User: The target is a YCII-related domain-containing protein from Sordariomycetes, possibly a single domain of it, and the binder is a nanobody.

Target: MASAPKTREFLVIVPDKPGVKDKRLEVRPTHFKNMTPHVDSGDWKMGGALLNTVPADDNPANFDFMGSTLVCRGESKEQILEQLKKDVYVTSGVWDIEKVRGQTRCIECIAN

Starting design: EVQLVESGGGLVQAGGSLRLSCVASGITIDSPFMAWYRQPPGNERDWVATIELEYGTYADSVKGRFTVSRDNAKNTLYLQMNSLEPEDTATYYCWDAKYDIWGQGTLVTVSS

How does the nanobody sit?

Advisor: It lies against a helical stretch of the target and a nearby loop. With each chain numbered sequentially, binder F33 in CDR1 rests on target P29 and F32, and framework W47 on target L25 and E26. In CDR2, E52 forms a salt bridge with target R28, Y55 covers target D58, N59 and P60, and T57 meets target L25 and A61. In CDR3, W95 contacts target P29, and D100 pairs with target K33. Binder D60 sits near the like-charged target D22.

All structures and outcomes here are computed predictions, untested by experiment.

User: What does A97P+K98V do in the binder's CDR3?

Advisor: Predicted affinity is higher, and both edits carry forward. A97 only grazes target P29 and K33, whereas proline settles against P29. K98 has no stable partner, but valine meets target F32, and binder W95 gains target T30. Nonpolar side chains plausibly suit this patch, though neither edit can be credited alone.

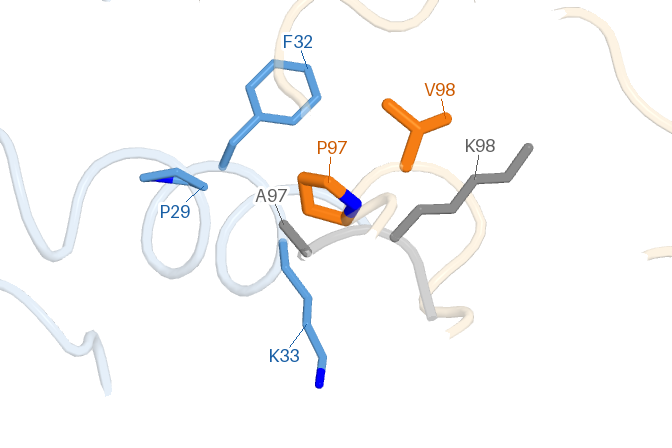
A97P+K98V near target P29, F32 and K33, with old side chains gray, new ones orange and target residues blue. The close-ups each come from a single predicted structure, whose polar contacts are dashed; the text counts only contacts that most of the models share.

User: And T57Y+P97N on top of that?

Advisor: The pair is predicted to be strongly deleterious, leaving no reliable binding pose. In the best design so far, T57 brushes target L25 and A61, and P97 rests on target P29. Tyrosine may be too bulky, or asparagine too polar.

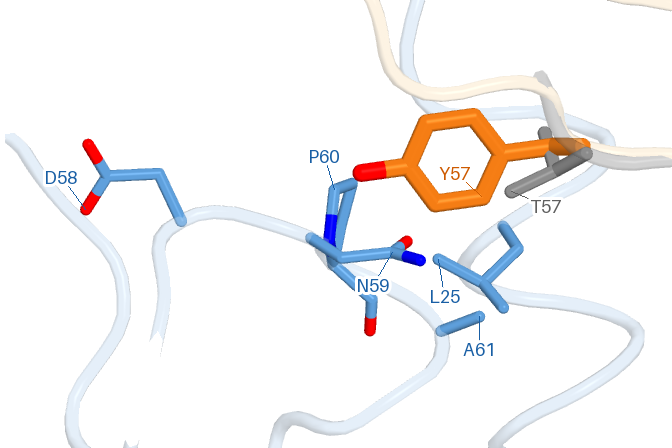
T57Y overlaid on the earlier pose, near target L25, P60 and A61.

User: What about Y55Q+T57S?

Advisor: Predicted affinity is far lower, and the binder cannot be placed with confidence. The edits remove the ring lying along target D58, N59 and P60 and trim the side chain near target L25 and A61, probably costing packing surface.

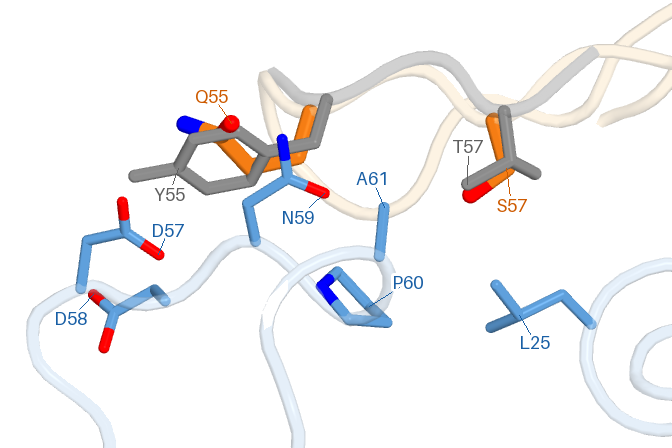
Y55Q+T57S beside target L25 and D57 through A61.

User: How does Y55F+D100N fare?

Advisor: This candidate has much lower predicted affinity and no dependable pose. Phenylalanine keeps the ring that meets the target loop but lacks the hydroxyl, while asparagine lacks the charge that pairs with target K33. Either loss could matter.

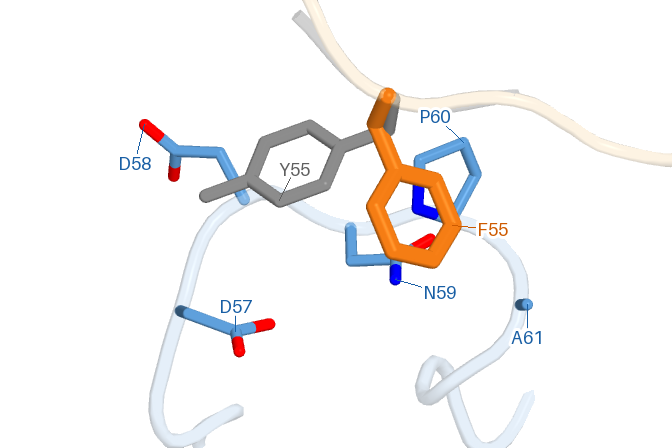
Y55F overlaid on the earlier pose, beside target D57 through A61.

User: What happens with F33W+Y55N?

Advisor: Predicted affinity falls sharply, and the placement becomes uncertain. F33 sits against target R28 and F32 in the best design so far, where tryptophan may not fit. Asparagine would also cover less of the target loop than Y55.

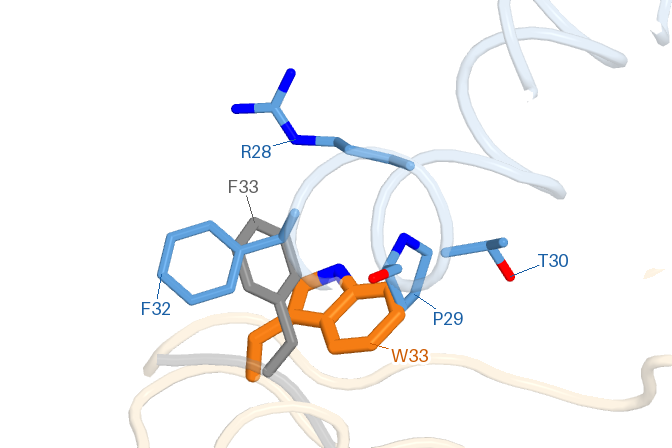
F33W overlaid on the earlier pose, near target R28, P29 and F32.

User: And T57R+V98I?

Advisor: It is predicted to be highly deleterious, with no convincing pose. T57 lightly touches target L25 and A61, and V98 contacts target F32. Both replacements are larger, so crowding is possible, but the contacts do not establish a cause.

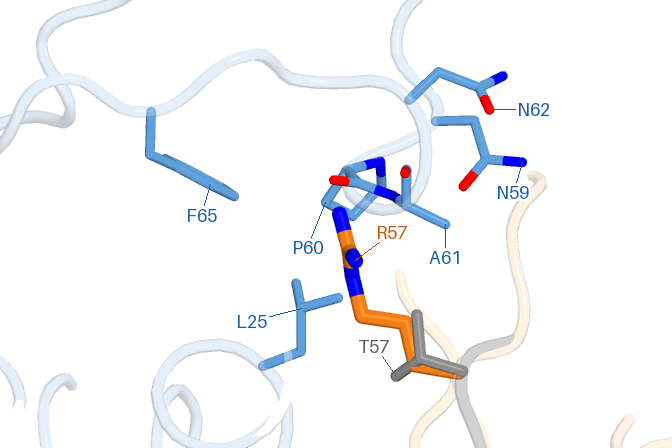
T57R overlaid on the earlier pose, near target L25, A61 and F65.

User: What does F33Y+Y55Q give?

Advisor: Predicted affinity is lower, although a pose remains. Y33 keeps target F32 but loses R28, and Q55 keeps target N59 and P60 but loses D58. Reduced packing at either site may explain the decline.

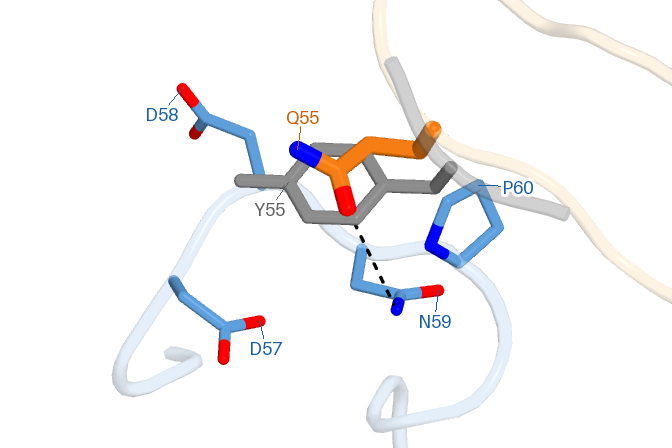
Y55Q beside target D57, D58, N59 and P60.

User: How about F33K+Y55N?

Advisor: Modelled affinity is far lower, and no clear pose emerges. Both aromatic rings are gone, one from target R28 and F32, the other from the target loop. Lysine might also be repelled by target R28.

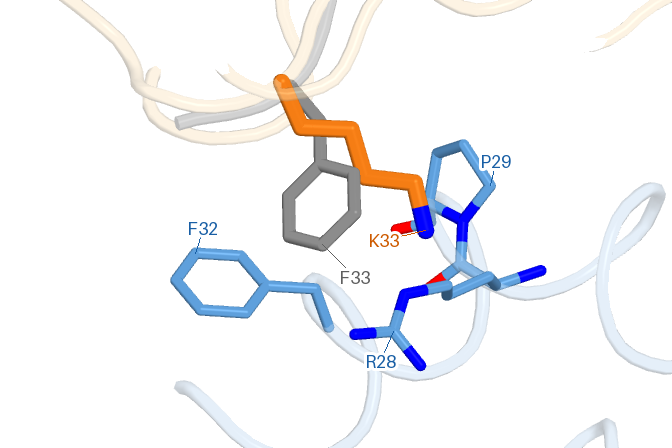
F33K overlaid on the earlier pose, near target R28, P29 and F32.

User: And F33Q+E52N?

Advisor: These edits are predicted to be very deleterious, leaving the binding geometry unresolved. E52 pairs with target R28 and touches P60, and neutral asparagine cannot keep that salt bridge. Glutamine probably also replaces the F33 ring poorly against target F32.

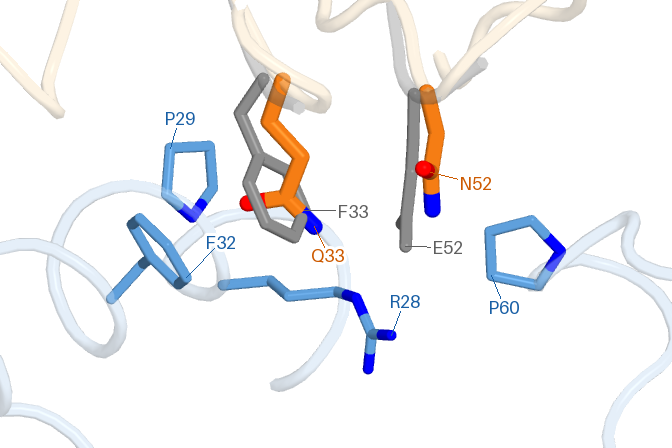
F33Q+E52N overlaid on the earlier pose, near target R28, F32 and P60.

User: What comes of L53R+Y99R?

Advisor: The pair is predicted to be beneficial and joins the best design so far. L53 has no lasting contact, whereas R53 forms a salt bridge with target D58. Binder position 99 has no steady partner before or after. Elsewhere, binder A35 picks up target P29, and binder W47 target L25. The new charge pair is a plausible cause, but is not isolated from Y99R.

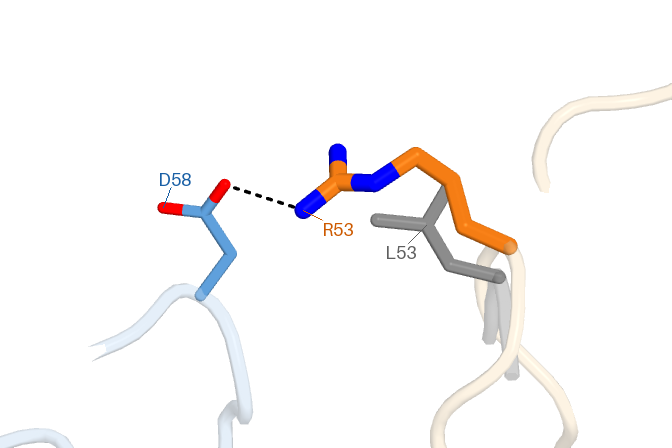
L53R beside target D58.

User: From there, what does E52F+V98R do?

Advisor: Predicted affinity drops a long way, with no trustworthy pose. Phenylalanine gives up the salt bridge to target R28. V98 now only skims target T36, and arginine there might bring unwelcome positive charge toward target K33.

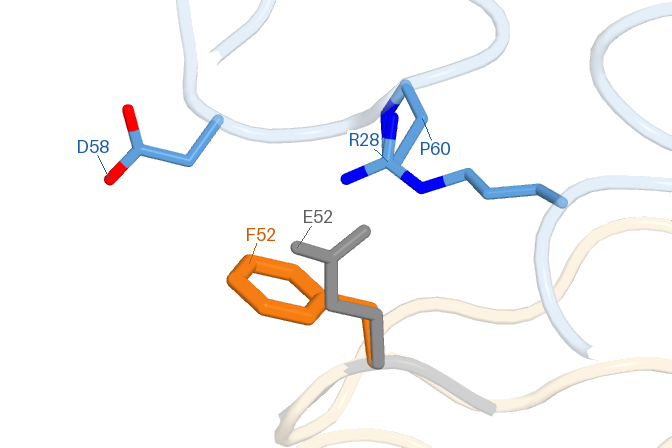
E52F overlaid on the earlier pose, near target R28, D58 and P60.

User: And R53K+Y55T?

Advisor: Expected affinity is much lower, and the binder's position is uncertain. Lysine keeps the charge but may not reach target D58 as arginine does, while threonine lacks the broad ring that spans target D58, N59 and P60.

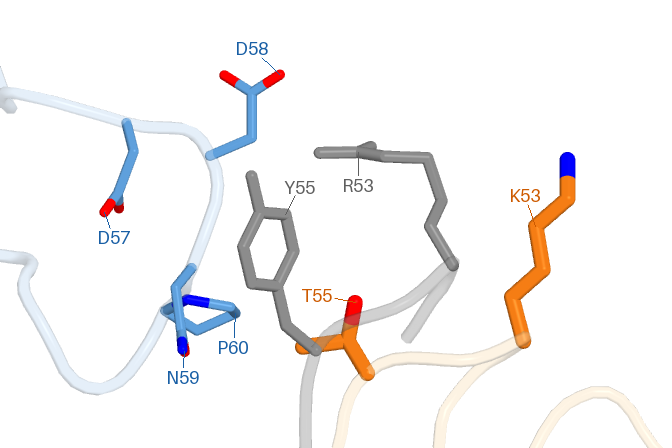
R53K+Y55T beside target D57, D58, N59 and P60.

User: What about T50D alone?

Advisor: Predicted affinity is higher, so this CDR2 edit is kept. T50 rests on target P29, whereas D50 makes only glancing contact with target L25, R28 and P29. Negative charge near R28 may help, but no salt bridge appears, and the contacts alone do not explain the gain.

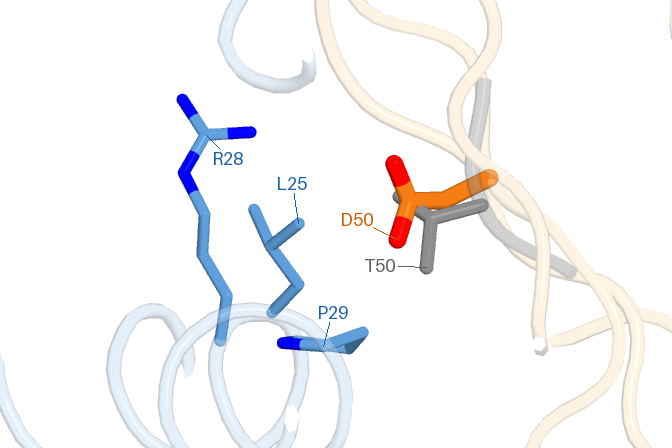
T50D near target L25, R28 and P29.

User: How does F33Y+Y55L compare with that design?

Advisor: It is predicted to be strongly deleterious and yields no reliable pose. F33 now lies on target P29 and F32, and Y55 on target D58 and N59. An added hydroxyl may suit the first patch poorly, and leucine may fit the loop less well than a flat ring.

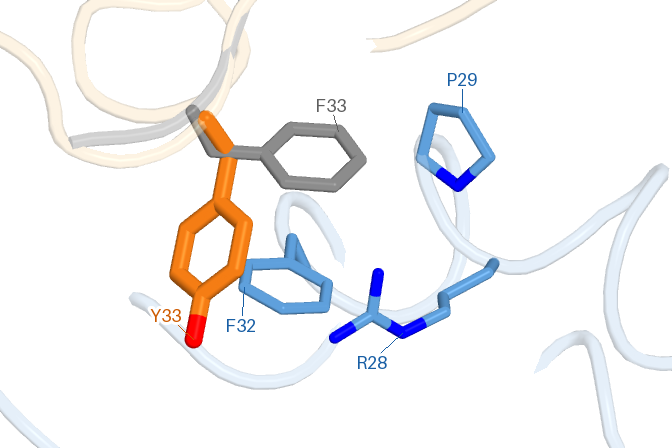
F33Y overlaid on the earlier pose, near target R28, P29 and F32.

User: And Y55S+T57S?

Advisor: This candidate's predicted affinity is far lower, and its pose is unresolved. Y55 and T57 together cover target D58 through A61, and two small serines probably leave too little surface against that stretch.

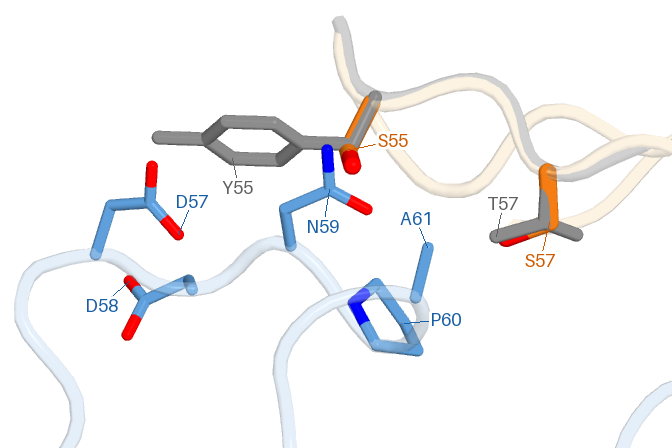
Y55S+T57S overlaid on the earlier pose, beside target D57 through A61.

User: What is the effect of W95V+D100E?

Advisor: Computed affinity is much lower. W95 spans target P29, T30 and K33, and D100 pairs with that lysine, but neither replacement holds a steady contact. Binder D50 gains packing on target P29, while binder A35 loses it and R53 loses its bridge to target D58. This suggests a shift across the interface.

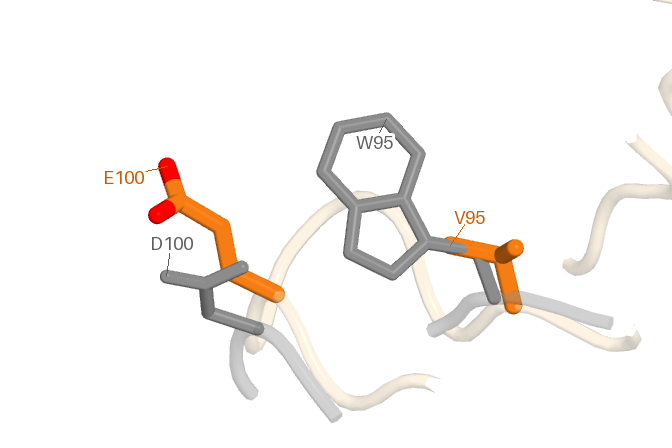
W95V+D100E with the old binder laid onto the new pose and no target residue close enough to draw.

User: What about E52I+Y55R?

Advisor: The prediction is strongly deleterious, with no dependable placement. Isoleucine cannot pair with target R28 as E52 does, and flexible arginine may not reproduce the packing of Y55 on target D58 and N59.

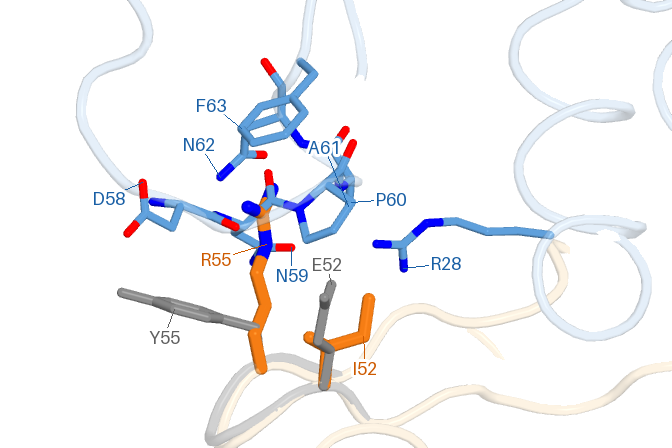
E52I+Y55R overlaid on the earlier pose, near target R28, D58 and N59.

User: Which design is best overall, and what does this target want?

Advisor: The best carries T50D+L53R+A97P+K98V+Y99R. Its predicted affinity is far higher than the starting design's, and its interface is modelled with moderate confidence.

Final design: EVQLVESGGGLVQAGGSLRLSCVASGITIDSPFMAWYRQPPGNERDWVADIEREYGTYADSVKGRFTVSRDNAKNTLYLQMNSLEPEDTATYYCWDPVRDIWGQGTLVTVSS

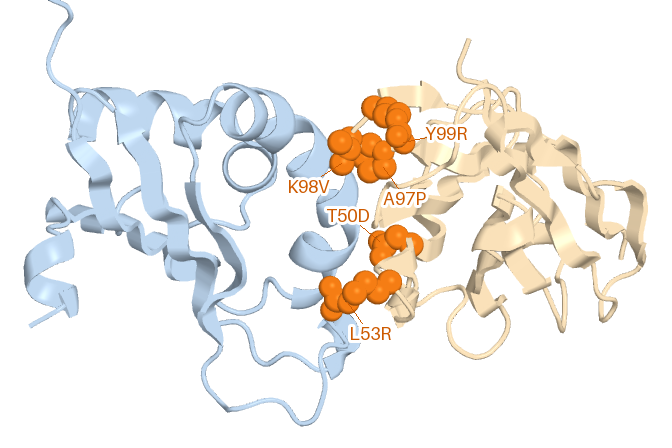
The final complex, with the target pale blue, the binder pale orange and side chains that differ from the start as orange spheres.

The predictions favor aromatic and compact nonpolar side chains around target P29 and F32, supplied by binder F33, A35, Y37, W95 and P97, with W47 against target L25 and E26. Around that core they favor complementary charges: binder E52 for target R28, binder D100 for target K33, and binder R53 for target D58. Aspartate is also preferred to threonine at binder position 50, the only gain traceable to a single edit. Along target D58 through A61, they favor tyrosine at binder position 55 and threonine at 57.

They argue against replacing the rings at binder positions 33, 55 and 95, resizing T57, or altering the acids at 52 and 100, even conservatively. All those edits come in pairs, so each position's share of the predicted loss remains uncertain. The gains instead come from candidates that keep these anchors and edit nearby positions that have little contact with the target.